Sequence variation in an antibody Fv directed against LSm6

The target was the U6 snRNA-associated Sm-like protein LSm6: MSLRKQTPSDFLKQIGRPVVVKLNSGVDYRGVLACLDGYMNIALEQTEEYVNGQLKNKYGDAFIRGNNVLYISTQKRRM

The starting Fv, with each chain numbered sequentially, was: VH: EVQLVESGGGLVQPGGSLRLSCAASGFTLSYTIINWVRQAPGKGLEWVGEIIVLRHSSTTHYAESVKGRFTISRDDSKNSLYLQMNSLKTEDTAVYYCARPNLRYYIYGSPDYYEFPWGQGTTVTVSS VL: DIVMTQTPLSLSVTPGQPASISCKSSQSLLSGGGKQALNWVLQKPGQSPQRLIYEASKRDSGVPDRFSGSGSGTDFTLKISRVEAEDVGVYYCMQSYTVLTFGQGTKLEIK

Folding the sequences together gives this model.
């Protein structure tokens, strides 16, 4: 909260690219960023759920409600 | 221009069924969240349900007062959503709106854009 | 289930005078991106609802600057600096933190 909070405009260039979405619960979702809105509601594609670094589930399309999002980070790598 | 237009309202007896439509124009429904909101005569606004439309799937949530009786669905070929209302009760009498709420969003291959339209509403009367 | 409570429920204002409407939520509306998921919606007589304010304080397109929103967490305020005859209607606060929930509405009248 007191740190620079992320805004949707921080991720305009990442639409269509891989991201990691960290939830307040500590769970990570990795997928292709398809859409986000002003409250950080997020649509991902090719989505994988990670818990403690371990892959737990794979999804196609996924929706993550913004109130559960702790942060989004970019996934720098060749895809 | 971005628009949502509701249709399909009418007079129905208690226990009956009715299907409302919400036609979108000026945008495609993929990667949107569309809500149904109703207003009983002389009353305030009440949320009915939402559909979160993704590329190949969708997720729905409903107000407790309509859960099990109402179903929201998508028809991509008509760029439309439907609210199927079954087992209607007199307390379901209202003007029904579809709305894309307050969200500004960013979509695949497109820059930031979008208005947040409300439709004009369609009236459902449940009366014997 | 987030409860939204508005005060007052009706308001009678002399033209040119300010108006203020309070909205309290049963839980914090601070959502992703550090945004307050609180909106103000106006329904003018005989019309569909229209959004005035989103993210607690941002005016929607075409909304006059005499409308301002403020607040955070659970306490929010809509202010109209100088009420005009066209401002008559019912004002709702609406949370969009999860699904939607509306306040009871505040009827604004000109006296």

All structures and binding effects described here were computed rather than measured.

The first design combined light p.Gly33Gln with light p.Tyr97Ser and was predicted to bind much more weakly than the starting Fv. Light Gln33 packed against target Met40, but the small serine gave up the tyrosine's packing on target Asn67. Hydrogen bonds from light Gly32 to target Tyr39 and from the heavy Ser57 backbone to target Asp61 also disappeared.

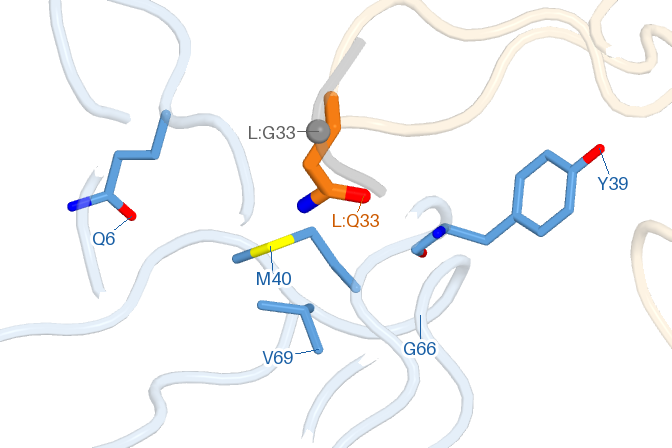
Light p.Gly33Gln near target Tyr39 and Met40, with the old residue in gray, the new in orange and target residues in blue. Throughout, dashed lines are the polar contacts of just the one model drawn; the discussion ignores those that don't recur across predictions.

Heavy p.Glu50Tyr with light p.Gly33Tyr gave a large predicted loss. The swaps removed the carboxylate that had paired with target Arg65 and added bulk to a light-chain loop near target Met40. The complex could not be modelled reliably, leaving the new contacts unknown.

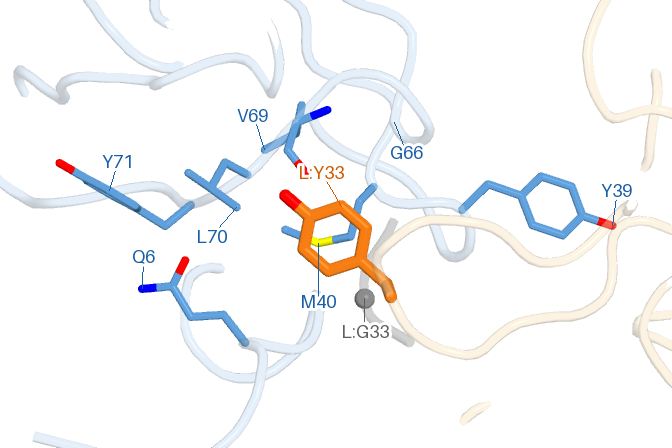
Light p.Gly33Tyr with target Gln6, Tyr39, Met40 and Val69.

Pairing heavy p.Tyr31Asn with light p.Gly33Asp was predicted to be strongly deleterious. Heavy Tyr31 had covered target Ala34, Cys35 and Ala43 while hydrogen-bonding to target Glu45. Asparagine was probably too short to do both, although no dependable binding geometry emerged.

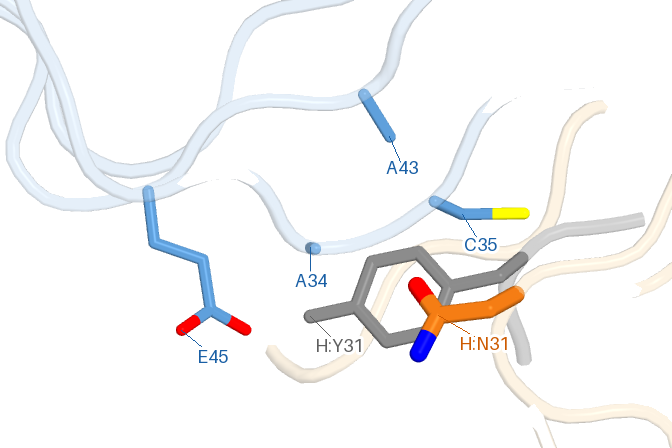
Heavy p.Tyr31Asn with target Ala34, Cys35, Ala43 and Glu45.

Light p.Leu38Met with light p.Thr98Ser was predicted to be neutral. The methionine only grazed target Tyr39, and the serine lay at the edge of target Arg65 and Asn67. Light Tyr97 gained a backbone hydrogen bond to target Asn67 without evident benefit, and the parent sequence was retained.

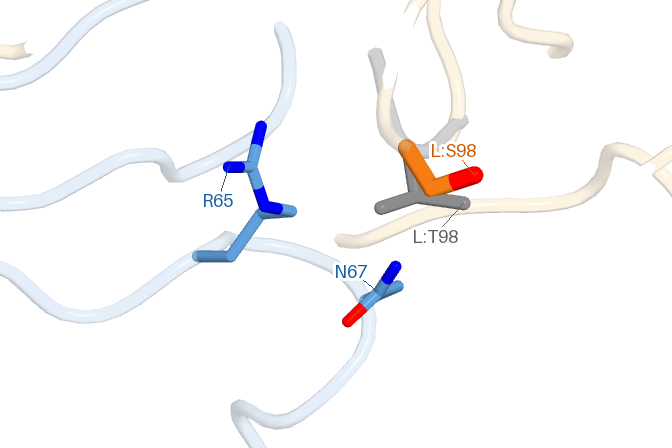
Light p.Thr98Ser beside target Arg65 and Asn67.

Heavy p.Tyr31Lys alone produced a large predicted loss. Of the tyrosine's partners, lysine kept only target Ala34, forming no salt bridge with target Glu45. The Fv shifted, making new contacts through heavy CDR3 while heavy Leu54 left target Ala62 and Phe63. The aromatic ring thus appeared to anchor the Fv in a way that a flexible, charged chain could not.

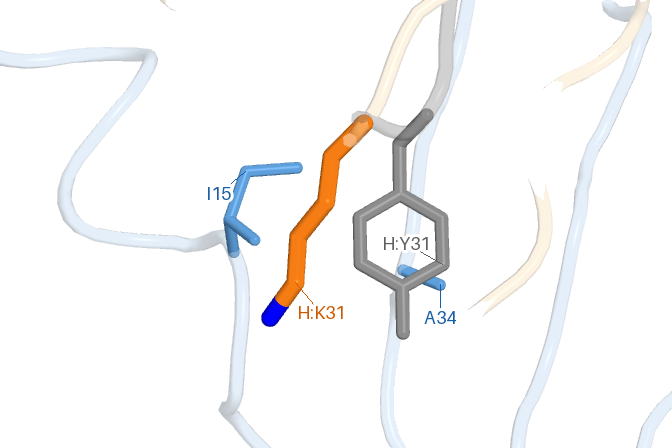
Heavy p.Tyr31Lys near target Ile15 and Ala34, with the parent superposed on the new pose.

A design carrying light p.Gly33Pro and light p.Asn39Gly was predicted to bind far more weakly. Both original residues had made only marginal contact, and the variant had no reliable placement, so contacts did not explain the result. Altered loop geometry was possible, since proline restricts a backbone and glycine loosens it.

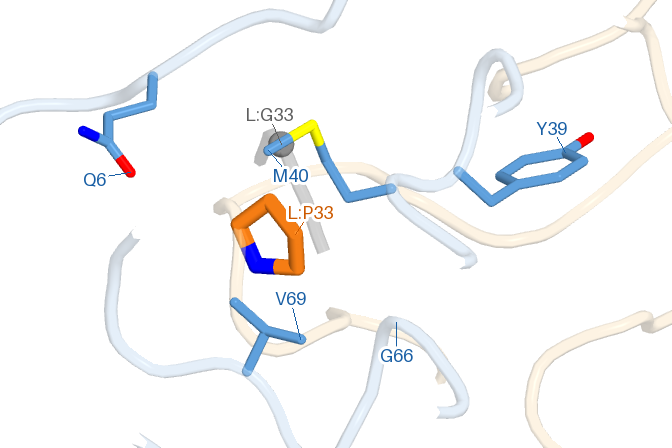
Light p.Gly33Pro with target Gln6, Tyr39 and Met40.

Heavy p.Tyr31Ile with heavy p.Glu50Asp was predicted to be deleterious. Aspartate preserved the salt bridge to target Arg65, whereas isoleucine packed only on target Cys35 and could not hydrogen-bond to target Glu45. This suggested, without isolating it, that hydrophobicity alone did not replace the tyrosine.

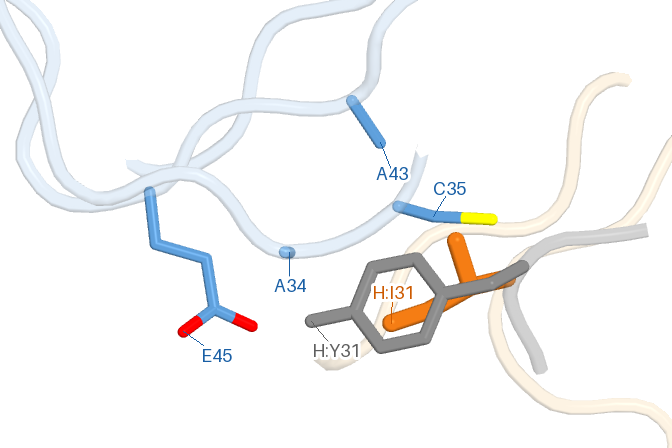
Heavy p.Tyr31Ile facing target Ala34, Cys35, Ala43 and Glu45.

Combining heavy p.Tyr31Ala and heavy p.Arg55Ser led to a large predicted loss. Alanine reached only target Cys35. Serine kept the backbone bond to target Asp61 but offered target Glu45 a hydrogen bond in place of arginine's packing and salt bridge. Both swaps therefore thinned the contacts around the same glutamate.

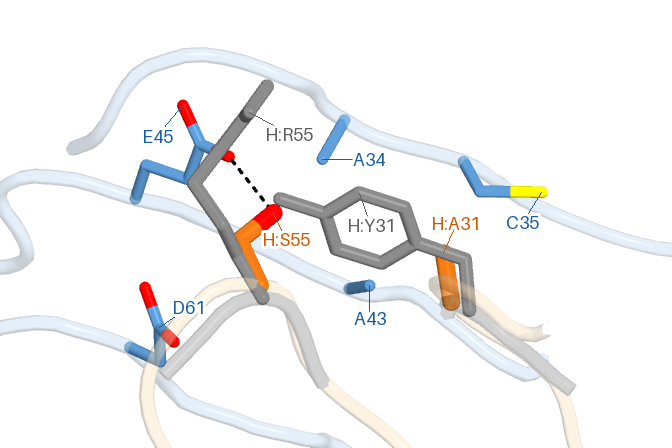
Heavy p.Tyr31Ala and p.Arg55Ser with target Cys35, Glu45 and Asp61.

With heavy p.Ile52Lys and light p.Ser31Thr, the Fv was predicted to bind more weakly. It adopted a different pose, in which lysine formed salt bridges with target Glu45 and Asp61. These apparently did not compensate for losing the original arrangement, including isoleucine's packing on target Phe63 and serine's hydrogen bond to the target Asn67 backbone.

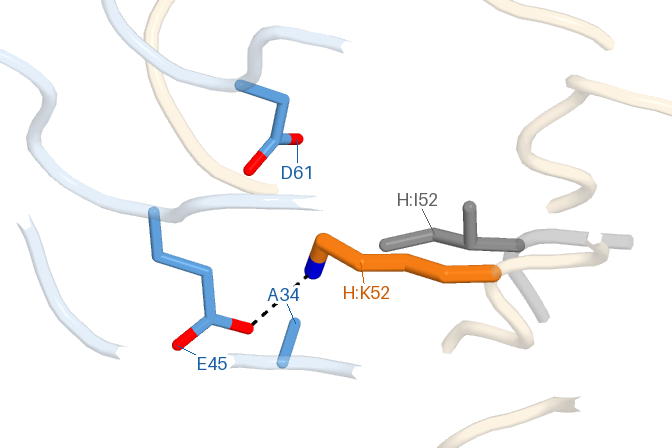
Heavy p.Ile52Lys near target Glu45 and Asp61, with the parent overlaid on the new pose.

Light p.Ser31Val on its own gave a predicted loss. Valine packed on target Tyr39 but lacked the hydroxyl that had bonded to the target Asn67 backbone. In this parent sequence, the polar contact seemed worth more than the added packing.

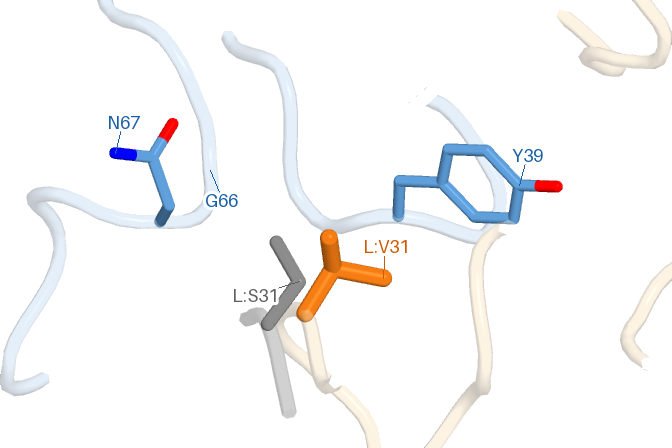
Light p.Ser31Val with target Tyr39, Gly66 and Asn67.

Light p.Ser96Leu was predicted to be beneficial, and this design became the parent sequence. Serine had scarcely reached target Tyr39, whereas leucine packed against it, probably extending the nonpolar enclosure provided by light Lys35, Ala37 and Glu55. Heavy Asn102 also gained a hydrogen bond to target Asp37.

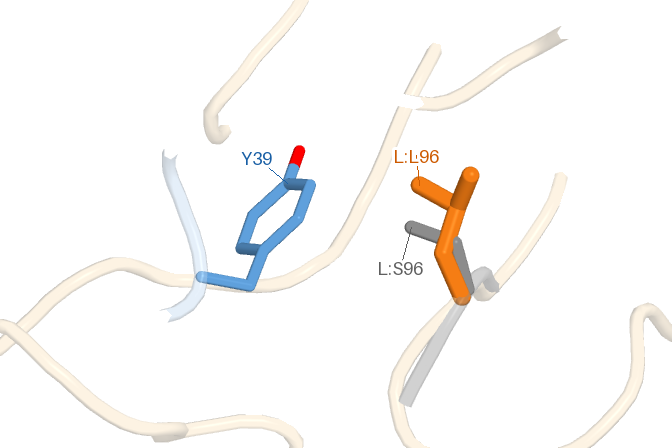
Light p.Ser96Leu beside target Tyr39.

Adding light p.Gly34Gln and light p.Val99Phe yielded a design predicted to bind more tightly, and both swaps were carried forward. Glutamine packed along target Lys5, which glycine had only brushed, while phenylalanine, like valine, made little contact with target Arg65. Light Lys35 gained packing on target Gly38, and light Ser31 lost its bond to target Asn67. The glutamine contact was a plausible cause, but neither swap was tested alone.

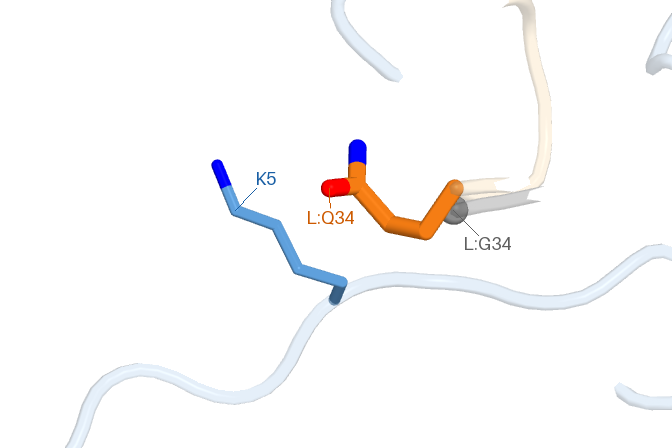
Light p.Gly34Gln beside target Lys5.

Light p.Gly32Ser with light p.Glu55Ile was predicted to be deleterious relative to this parent sequence. Isoleucine maintained the glutamate's packing on target Tyr39. Serine hydrogen-bonded to the backbones of target Gly66 and Val69, but glycine's main-chain bond to target Tyr39 was lost, as was the light Tyr97 backbone bond to target Asn67. The original backbone fit may have mattered more than the new bonds.

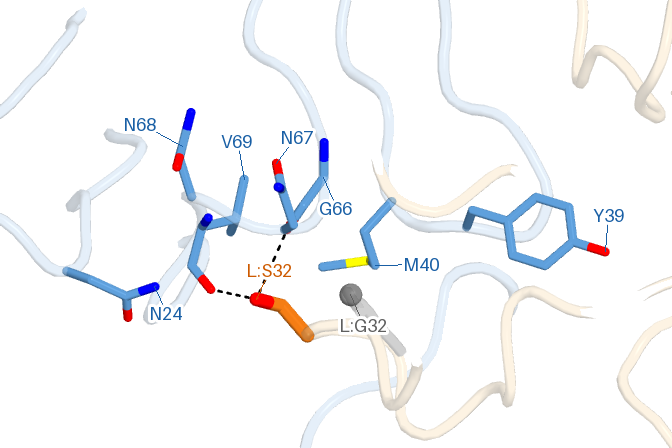
Light p.Gly32Ser with target Tyr39, Gly66, Asn67 and Val69.

Heavy p.Ser57Arg left predicted binding essentially unchanged. Serine had hydrogen-bonded to target Asp61 through both backbone and side chain. Arginine instead packed on that residue and bonded to its backbone, an apparently even exchange that produced no salt bridge. The swap was not kept.

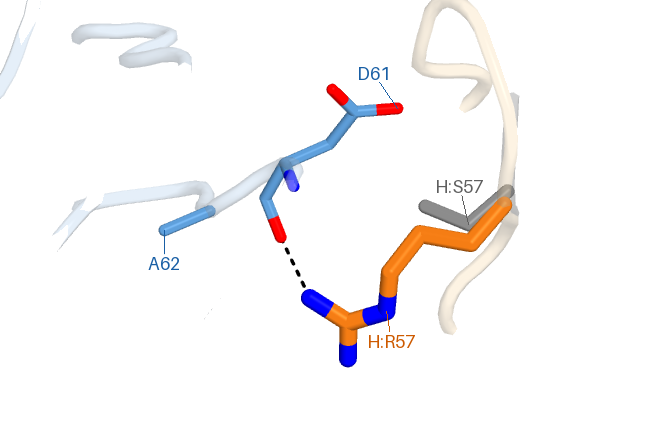
Heavy p.Ser57Arg near target Asp61 and Ala62.

Heavy p.Tyr108Asp together with light p.Gly32Leu brought a predicted loss. Aspartate gave up a faint contact with target Ile15. Leucine packed on target Met40 and Val69, but the backbone bonds to target Tyr39 and Asn67 vanished, as they had with serine there. This again suggested a need for glycine, though each design carried a second swap.

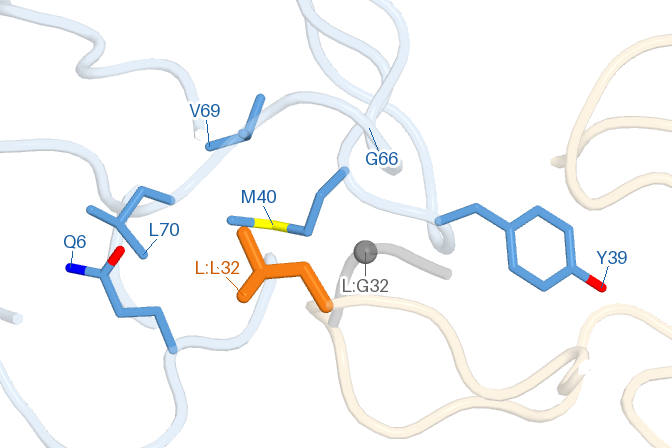
Light p.Gly32Leu with target Tyr39, Met40 and Val69.

Heavy p.Pro101Gln with heavy p.Tyr113Asp gave a predicted gain, and both swaps were retained. Neither original residue had contacted the target consistently, nor did the aspartate, and glutamine only skimmed target Asp37 and Asn41. Heavy Leu103 gained packing on target Phe63, while light Tyr97 lost its backbone bond to target Asn67. The benefit may have been indirect, arising from a reshaped heavy CDR3.

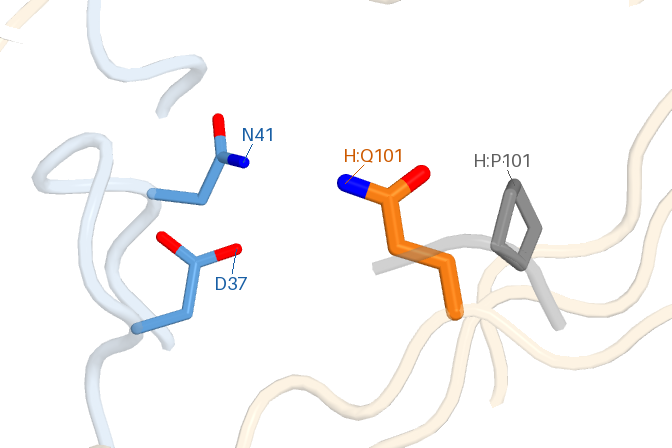
Heavy p.Pro101Gln near target Asp37 and Asn41, with the parent superposed on the new pose.

The best design thus carried light p.Gly34Gln, p.Ser96Leu and p.Val99Phe with heavy p.Pro101Gln and p.Tyr113Asp. It was predicted to bind far more tightly than the starting Fv, through a confidently modelled interface.

Its sequence was: VH: EVQLVESGGGLVQPGGSLRLSCAASGFTLSYTIINWVRQAPGKGLEWVGEIIVLRHSSTTHYAESVKGRFTISRDDSKNSLYLQMNSLKTEDTAVYYCARQNLRYYIYGSPDDYEFPWGQGTTVTVSS VL: DIVMTQTPLSLSVTPGQPASISCKSSQSLLSGGQKQALNWVLQKPGQSPQRLIYEASKRDSGVPDRFSGSGSGTDFTLKISRVEAEDVGVYYCMQLYTFLTFGQGTKLEIK

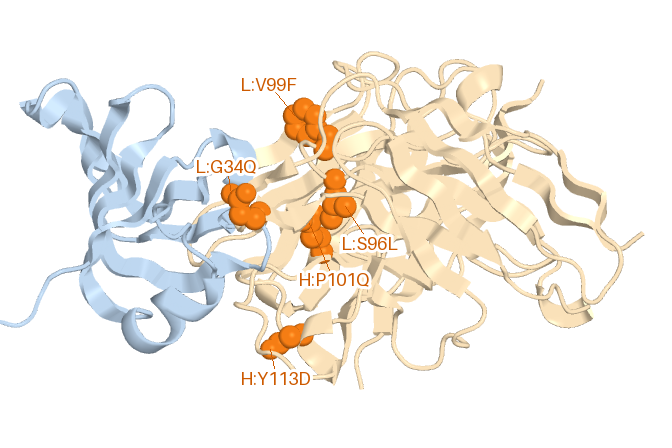
The final complex, with the target in pale blue, the Fv in pale orange and side chains differing from the start as orange spheres.

On the heavy chain, the predictions favored a tyrosine at position 31 spanning target Ala34, Cys35, Ala43 and Glu45, with Arg55 pairing with target Glu45 and an acid at position 50 pairing with target Arg65. Aliphatic heavy Ile33, Ile52 and Leu103 covered target Phe63, and heavy His56 and Ser57 hydrogen-bonded to target Asp61, with arginine tolerated at 57. Heavy CDR3 added main-chain bonds to target Leu36 and Asp37 and packing on target Leu12.

On the light chain, they favored enclosing target Tyr39, with leucine at position 96 against it and glycine at 32 bonding to its backbone. Light Gln34, Tyr97 and Phe99 supplied side chains large enough to pack on target Lys5, Asn67 and Arg65, respectively, in the final model. The predictions argued against replacing heavy Tyr31, putting valine at light 31, or trading nonpolar packing for new charges. Every design that replaced light Gly32 or Gly33 was also predicted to bind more weakly, although always alongside another swap.